Interviewer: The target is uroporphyrinogen-III synthase from Methanosphaera: MTDFNNKKVVITRPIQRSEVLADLIKQNNGIPVIIPTLELKVVESDELRYITENIDEFDWIIFTSPSGVESFFNLYGEHEIPSKIAVIGVKTEEELKKHANNATMIPEKFTAEGLLEVFAEYDMKDKKVALPRTLSARKILPETLEKFGAKVYVAEAYKSAIPDDTTDILSLADDIINSNIDIITFTSPLTFTNLLDVIRNSDEDKYNQLLDALRENVVVASIGPITGAKIREHNITPIEPSRYTVIDMINSILSSI

The starting nanobody, numbered sequentially, is: QVQLVESGGGLVQAGGSLRLSCAASGRSFSDYDMGWFRQAPGKERDIVAAISDDGDITYYADSVKGRFTISRDNAKNTVYLQMNSLKPEDTAVYYCNAYYNKDYDDDDYESWGQGTQVTVSS

Predicted structure:
Amino acid sequence: MTDFNNKKVVITRPIQRSEVLADLIKQNNGIPVIIPTLELKVVESDELRYITENIDEFDWIIFTSPSGVESFFNLYGEHEIPSKIAVIGVKTEEELKKHANNATMIPEKFTAEGLLEVFAEYDMKDKKVALPRTLSARKILPETLEKFGAKVYVAEAYKSAIPDDTTDILSLADDIINSNIDIITFTSPLTFTNLLDVIRNSDEDKYNQLLDALRENVVVASIGPITGAKIREHNITPIEPSRYTVIDMINSILSSI
Amino acid sequence: QVQLVESGGGLVQAGGSLRLSCAASGRSFSDYDMGWFRQAPGKERDIVAAISDDGDITYYADSVKGRFTISRDNAKNTVYLQMNSLKPEDTAVYYCNAYYNKDYDDDDYESWGQGTQVTVSS
């Protein structure tokens, strides 16, 4: 088993989700290059504003991401939340603590199901529940809370998007075309398609050169088969792990180079 | 929690066909990417096929391409694996898997069925 031998390994996931993968690359003598093709943007929706202005009427607020916490406090200010607070897990709790608030509840399993296991033991009938999140999140949480009798107010608090500043993505494409990148990783279909969309919208000739380079000149890795299938639609053959973790993706790359 | 129950396994002669079904219970089946994995005796569990939550993206291991077809019916909360032209090397326990992991969401999820035995005789 080899190490990366100072090869450059590109990380395309949101900056907030890149630390573990970057550390794994460094630990294996690689040079992590973090160029997100997906950004988590704070959103100030009307629904979120309503929640912040009326928070004392809510029995619970549930945070399922640090981005939801950040977005809530951008509007609410640095005040104590009068409602009971649930957080999905420790990363969300850490963000909450930065705003001098503490969770009332953290589930044993850091999933929507973990939250629901706890809430199933409560009397949720007619309870008002604020849920600041991305609209793309799993529906199981609000739907099941409503089945328990709660009145759930879902508010868009953040969304995934192509980054506003695409300068680094354009430079990445040039580096790939010029063989200055050894390895690129993709951890969701959007991380891959956003790269292609940015380049195609900028320069169709560069888009075709990028595709040729991804087919021939750079090692492409995906975290799993759904992401990999999207990459294969463009006749690019990614390295894929048998398990869908960043650790297993890195180990699969190391075994192949 | 999504509970997954596989069915349709059994004994079949080489060249034969089987159709595996995986019935899911619980809510929001359409949130999950679904997969079939298999484990032969003394071997690690390997992916066979996968299908995205909306059904638009499919994946097949090289060893089964052209012989196996994955599909899903979100109205029935069921994922299928049609296995044609079966070979003795396809003998394994086949597991259904539900998976959710997104770059924009801390809410990761994975669930496995109990497995169903497929045995392909010469």
């Amino acid at each position: 088993m080899t190490d990366f031998n100072n090869k450059k390994v590109v990380i395309t996931r949101p900056i907030q989700r890149s630390e573990v993968l970057a550390d794994l690359i460094k630990q294996n003598n690689g040079i992590p290059v973090i160029i997100p093709t997906l950004e988590l943007k704070v959103v100030e929706s009307d629904e979120l504003r309503y929640i912040t202005e009326n928070i004392d009427e809510f029995d619970w607020i549930i945070f399922t991401s640090p981005s939801g916490v950040e977005s809530f406090f951008n509007l609410y200010g640095e005040h104590e939340i009068p409602s009971k607070i649930a957080v999905i897990g420790v990363k969300t709790e850490e963000e909450l603590k930065k705003h001098a608030n503490n969770a009332t509840m953290i589930p044993e399993k850091f999933t929507a199901e973990g939250l629901l296991e706890v809430f199933a033991e409560y009397d949720m009938k007619d309870k008002k529940v604020a849920l600041p999140r991305t609209l793309s999140a799993r529906k199981i949480l609000p739907e099941t809370l409503e089945k328990f009798g709660a009145k759930v107010y879902v508010a868009e608090a953040y969304k995934s998007a192509i980054p506003d500043d695409t300068t680094d993505i354009l430079s990445l494409a040039d580096d790939i075309i010029n063989s200055n990148i050894d390895i690129i990783t993709f951890t969701s279909p959007l991380t891959f398609t956003n790269l292609l969309d940015v380049i195609r919208n900028s320069d169709e000739d560069k888009y075709n050169q990028l595709l040729d380079a991804l087919r021939e000149n750079v090692v492409v890795a995906s975290i799993g088969p759904i992401t990999g299938a999207k990459i294969r639609e463009h006749n690019i053959t990614p390295i894929e792990p048998s398990r869908y973790t960043v650790i297993d993706m890195i180990n699969s790359i190391l075994s192949s180079i | 929690q999504v509970q997954l129950v596989e069915s349709g396994g059994g004994l079949v002669q080489a060249g034969g066909s089987l159709r595996l079904s995986c019935a899911a219970s619980g809510r929001s089946f359409s949130d999950y990417d679904m997969g079939w994995f298999r484990q032969a005796p003394g071997k690690e569990r390997d992916i066979v096929a996968a299908i995205s939550d909306d059904g638009d993206i499919t994946y097949y291991a090289d060893s089964v391409k052209g012989r196996f077809t994955i599909s899903r019916d979100n109205a029935k909360n069921t994922v299928y694996l049609q296995m044609n032209s079966l070979k003795p090397e396809d003998t394994a326990v086949y597991y259904c898997n539900a998976y959710y992991n997104k770059d924009y969401d801390d809410d990761d999820y994975e669930s496995w069925g109990q497995g169903t035995q497929v045995t392909v005789s010469s």

Designer: All structures and outcomes here are computed predictions, with no experimental check.

Interviewer: What does Ser28Thr in the nanobody's CDR1 do? The serine touches the target's Ile140 and hydrogen-bonds to Glu143.

Designer: It is predicted to be neutral, so serine stays. Threonine touches the target's Lys139 and Ile140 but loses the hydrogen bond, perhaps an even trade.

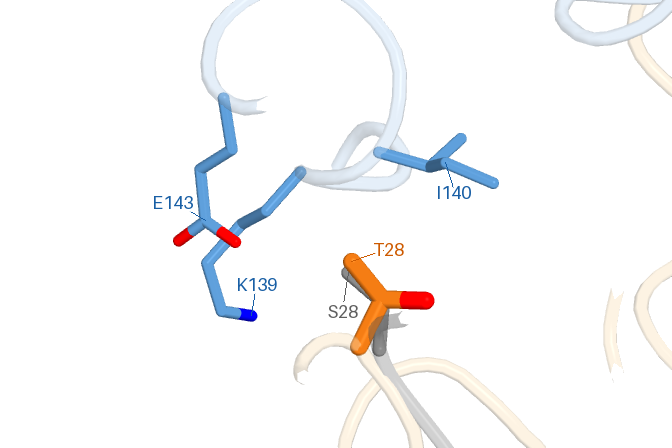
Ser28Thr beside target Lys139, Ile140 and Glu143, with the old side chain gray, the new one orange and target residues blue. Here and below, any dashes link polar atoms that lie close in one sampled model; the description keeps to bonds found in a majority of the models.

Interviewer: And Tyr99Phe with Tyr100Trp, in CDR3? Tyr99 rests against the target's Tyr244 and hydrogen-bonds to its backbone, while Tyr100 meets target Arg138.

Designer: This mutant outperforms in silico and becomes the working design. Phe99 contacts target Ile226 and Tyr244, and Trp100 covers Ala137 and Arg138. Broader nonpolar contact may outweigh the lost hydrogen bond, though neither swap is isolated.

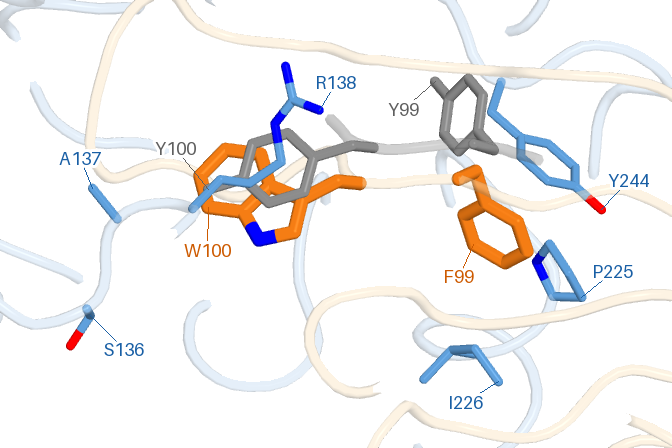
Tyr99Phe and Tyr100Trp with target Ala137, Arg138, Ile226 and Tyr244.

Interviewer: What about Asp107Ile, Tyr109Arg and Glu110Tyr in CDR3? Asp107 touches the target's Ile88 and Ala112 and pairs with Arg138, but lies near negative Glu113. Tyr109 contacts target Glu113 and Arg138; Glu110 pairs with Arg243.

Designer: That is far inferior by the score. Ile107 meets target Thr111, and Tyr110 meets Arg243 and Tyr244. Both salt bridges go, and Arg109 brings positive charge near the target's Arg138, all plausible costs.

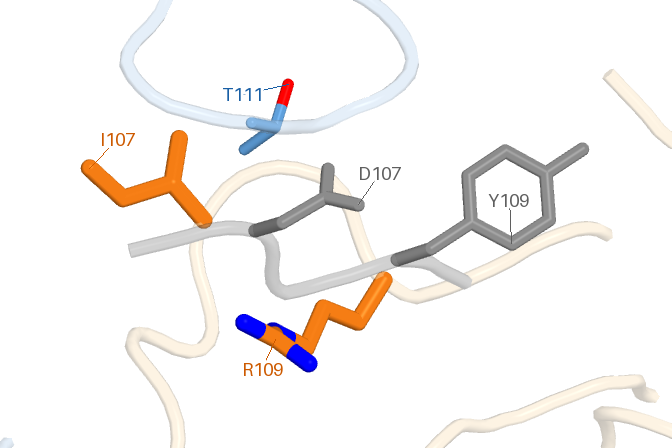
Asp107Ile and Tyr109Arg with target Thr111, the old binder overlaid on the new pose.

Interviewer: Suppose Asp107Ile comes with Ser28Trp and, in CDR2, Tyr59Gln? Here Ser28 contacts the target's Lys139 and Glu143, and Tyr59 touches Pro225.

Designer: The mutant is about level by the score and is set aside. Trp28 leans on target Glu143, Gln59 hydrogen-bonds to Arg232, and Ile107 again meets Thr111. Asp107 seems dispensable, unless the other swaps compensate.

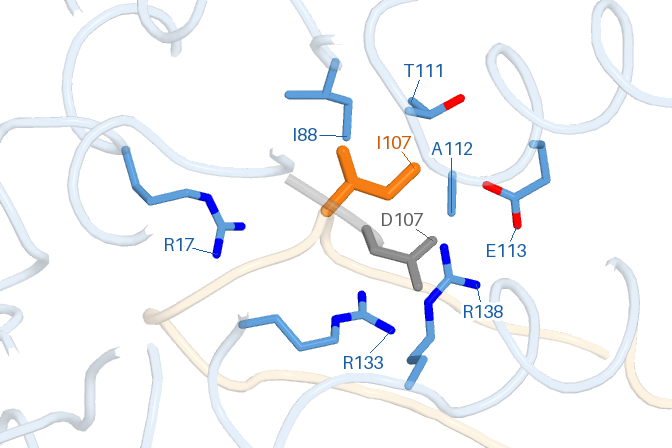
Asp107Ile among target Ile88, Thr111, Ala112, Glu113 and Arg138.

Interviewer: How does Tyr104Asp fare? That CDR3 ring lies against the target's Thr134, Ser136 and Ser160.

Designer: It makes little difference in silico, so tyrosine remains. Asp104 hydrogen-bonds to target Ser136, and the nanobody's Asp105 gains a bond to target Tyr158, possibly offsetting the lost ring.

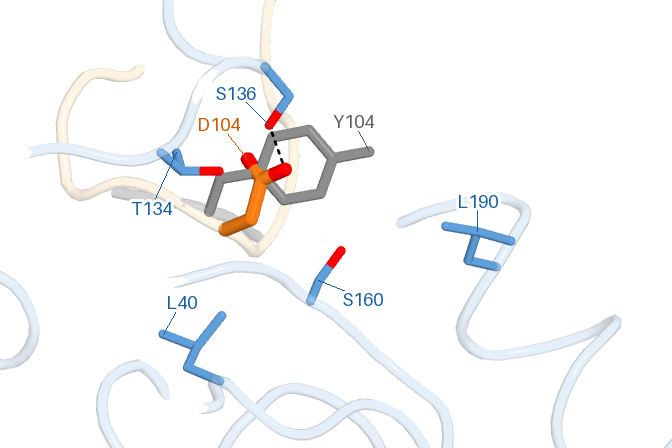
Tyr104Asp near target Thr134, Ser136 and Ser160.

Interviewer: And Tyr109Glu, replacing the ring against the target's Glu113 and Arg138?

Designer: The model makes it less likely to bind. Glutamate touches both residues but probably repels Glu113. Between opposite charges, an uncharged ring may fit more comfortably.

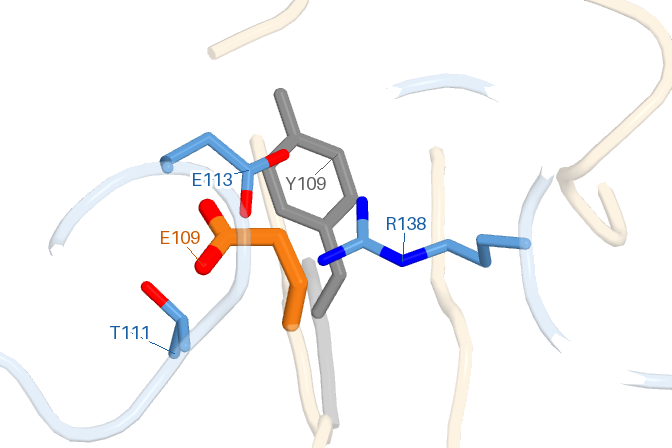
Tyr109Glu with target Glu113 and Arg138.

Interviewer: What of Ser28Ala and Asp33Glu in CDR1, plus Asp105Ser in CDR3? Ser28 bonds to the target's Glu143, and Asp33 touches Ile226. Asp105 bonds to target Arg17 and Thr64 and pairs with Arg133.

Designer: Together they underperform in silico. Ala28 touches target Lys139 and Ile140, and Glu33 still meets Ile226, but Ser105 retains only its backbone's bond to Arg17. The lost salt bridge is a likely, though unisolated, cause.

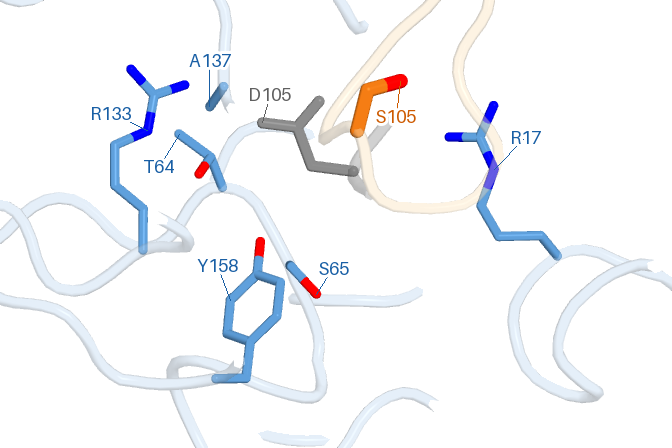
Asp105Ser near target Arg17, Thr64 and Arg133.

Interviewer: What if Ser28Thr and Tyr104Asp join Asp107Ser? The old residues contact the target around Glu143, Ser136 and Ala112, respectively.

Designer: The combination is superior by the score and becomes the working design. Thr28 and Asp104 make the contacts they made singly, while Ser107 only grazes target Arg17 and Thr111. Removing an acid near target Glu113 may help, but the isoleucine mutants remove it too without improving, so the credit belongs to the combination.

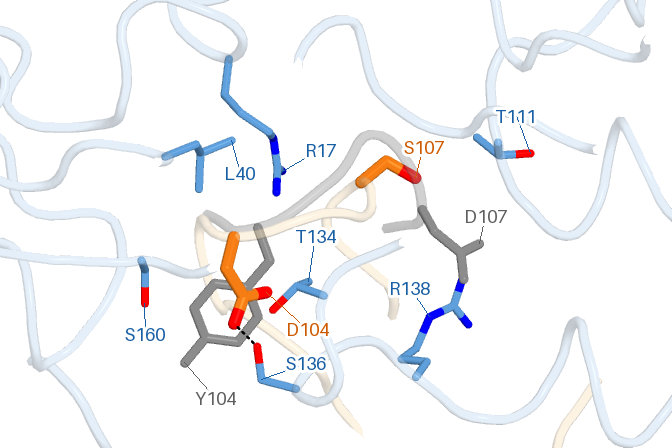
Tyr104Asp and Asp107Ser with target Arg17, Thr111, Ser136 and Arg138.

Interviewer: Does Thr28Asn matter, given threonine's contacts with the target's Lys139 and Ile140?

Designer: The prediction is essentially unchanged, and threonine stays. Asparagine keeps only the Ile140 contact, suggesting a tolerant position.

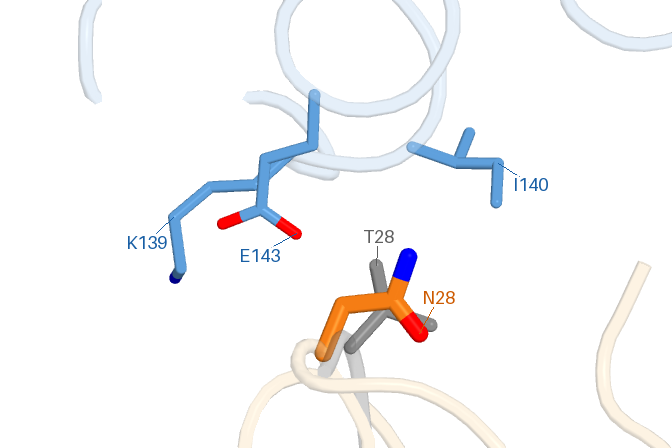
Thr28Asn beside target Lys139 and Ile140.

Interviewer: How about Asp31Glu in CDR1, with Asp105Glu and Glu110Tyr? Asp31 pairs with the target's Lys139, and Glu110 with Arg243. Asp105 now hydrogen-bonds to target Thr64 and Tyr158.

Designer: These swaps are predicted to be deleterious. Glu31 and Tyr110 stay in contact but lack the salt bridges. Glu105 pairs with target Arg133 yet loses both hydrogen bonds. Side-chain length may matter alongside charge, though the blame cannot be divided.

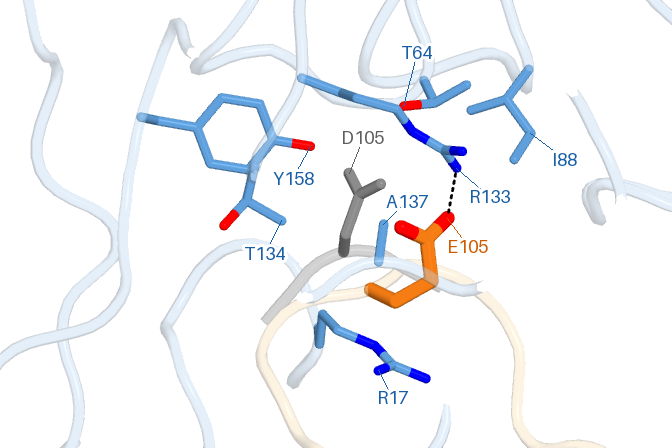
Asp105Glu among target Thr64, Arg133 and Tyr158.

Interviewer: And Asn101Tyr in CDR3? Asparagine touches the target's Ile223 and hydrogen-bonds to the Tyr244 backbone.

Designer: It underperforms in silico. Tyrosine touches both residues without that bond, and the nanobody's Asp105 loses target Thr134 and Tyr158. The bulk may shift the loop.

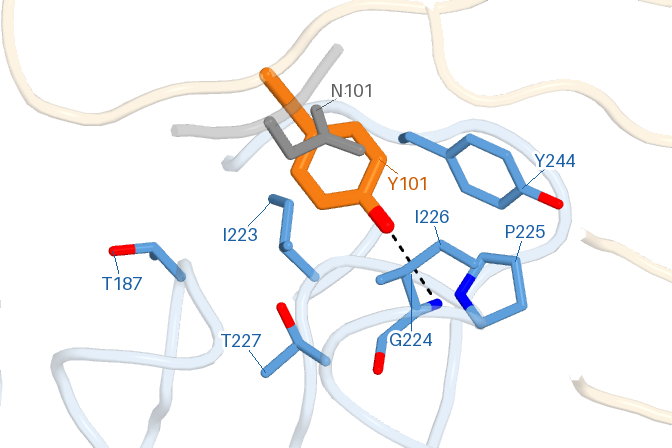
Asn101Tyr with target Ile223 and Tyr244.

Interviewer: What happens with Asn97Asp, at the base of CDR3? The asparagine only brushes the target's Tyr244.

Designer: By the model, this mutant is more likely to bind, and it becomes the working design. Aspartate's contact is just as faint. Framework Arg45 gains a bond to the backbone of target Ser242, while framework Phe37 loses target Tyr244. These contacts don't clearly explain the gain.

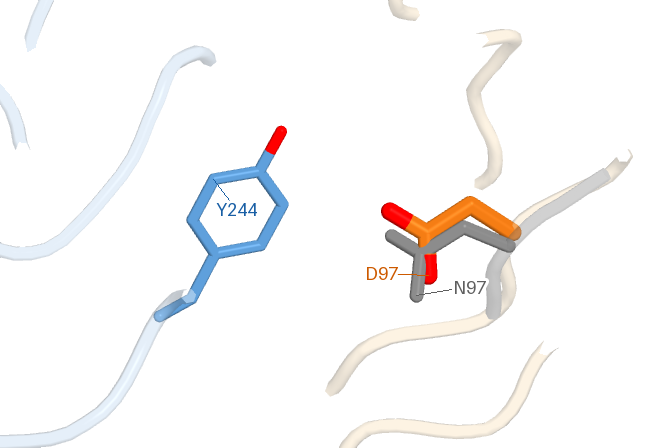
Asn97Asp near target Tyr244.

Interviewer: What about Trp100Gln with Asp103Val in CDR3? Trp100 lies against the target's Arg138. Asp103 pairs with target Arg13 and Arg17 and hydrogen-bonds to Thr187 and Ser188.

Designer: The pair is inferior by the score. Gln100 still meets target Arg138, and Val103 touches Pro14 and Leu38. Valine cannot supply the acid's polar network, a likely cost, although losing tryptophan may contribute.

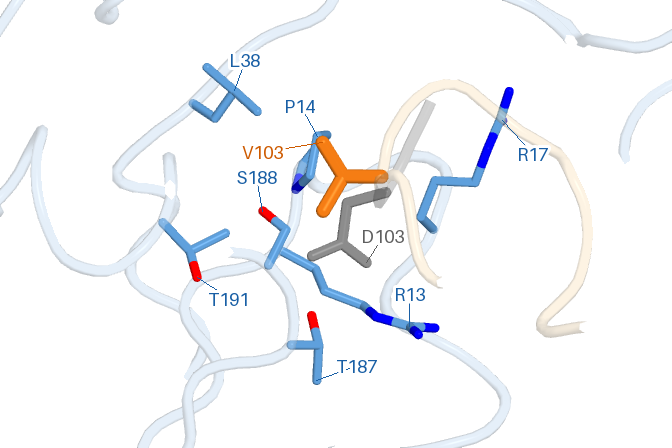
Asp103Val among target Arg13, Pro14, Arg17, Leu38, Thr187 and Ser188.

Interviewer: And Asp108Gln with Tyr109Arg? Asp108, also in CDR3, pairs with the target's Arg13 and Arg17, while Tyr109 contacts Arg138.

Designer: The mutant is predicted to be strongly deleterious. Arg109 gains a salt bridge to target Glu113, but Gln108 scarcely reaches Arg13. The new pairing apparently cannot replace those lost.

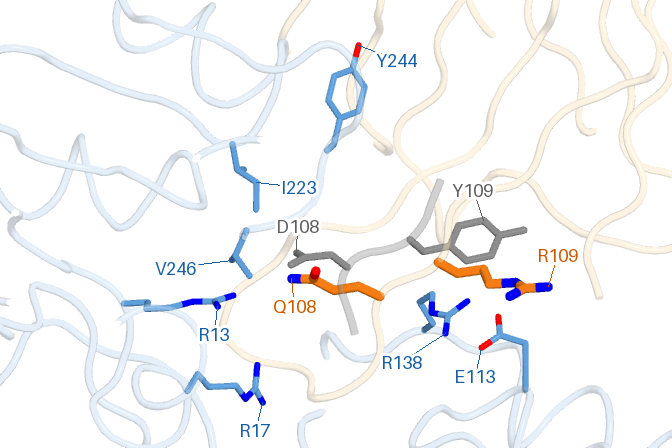
Asp108Gln and Tyr109Arg with target Arg13, Arg17, Glu113 and Arg138.

Interviewer: What does Asp108Trp do alone, at that same arginine contact?

Designer: It underperforms badly in silico. Tryptophan lies against the target's Arg243, Tyr244 and Thr245 instead. Both replacements at 108 forfeit the salt bridges, suggesting that the negative charge matters.

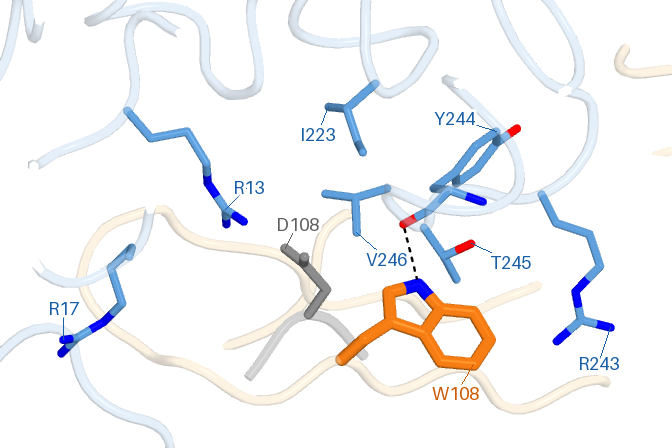
Asp108Trp with target Arg13, Arg17, Arg243, Tyr244 and Thr245.

Interviewer: Which design is best overall?

Designer: The working design with Ser28Thr, Asn97Asp, Tyr99Phe, Tyr100Trp, Tyr104Asp and Asp107Ser. It is far superior to the start by the score, with a confidently predicted interface: QVQLVESGGGLVQAGGSLRLSCAASGRTFSDYDMGWFRQAPGKERDIVAAISDDGDITYYADSVKGRFTISRDNAKNTVYLQMNSLKPEDTAVYYCDAFWNKDDDDSDYESWGQGTQVTVSS

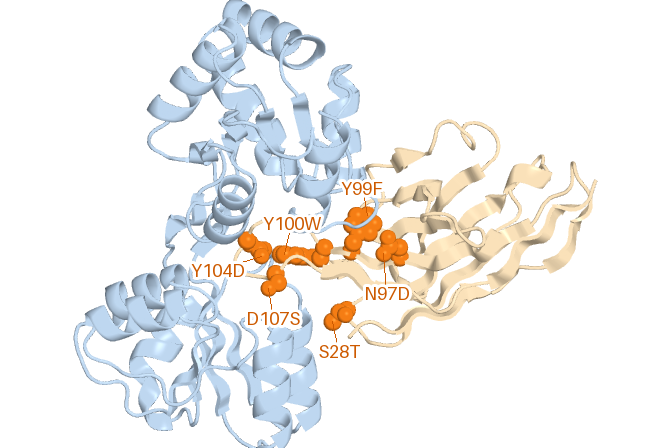
The final complex, with the target pale blue, the nanobody pale orange and changed side chains as orange spheres.

Interviewer: So what does this target want from a binder?

Designer: The predictions favor CDR3 acids facing the target's arginines. Asp108 and Asp103 meet target Arg13 and Arg17, and Asp105 meets Arg133, with the clearest evidence at 108. They also favor Asn101 bonding to the target's Tyr244 backbone, and Asp97 for reasons that remain unclear.

Aromatic side chains suit the nanobody's Phe99, against target Pro225, Ile226 and Tyr244, and its Trp100 and Tyr109, against Arg138. Position 28 is tolerant, while Asp104 and Ser107 are favored only in a combination that includes Thr28. The predictions argue against charge at 109, a bulky ring at 101 or 108, and combinations that remove or lengthen the acids anchoring CDR3.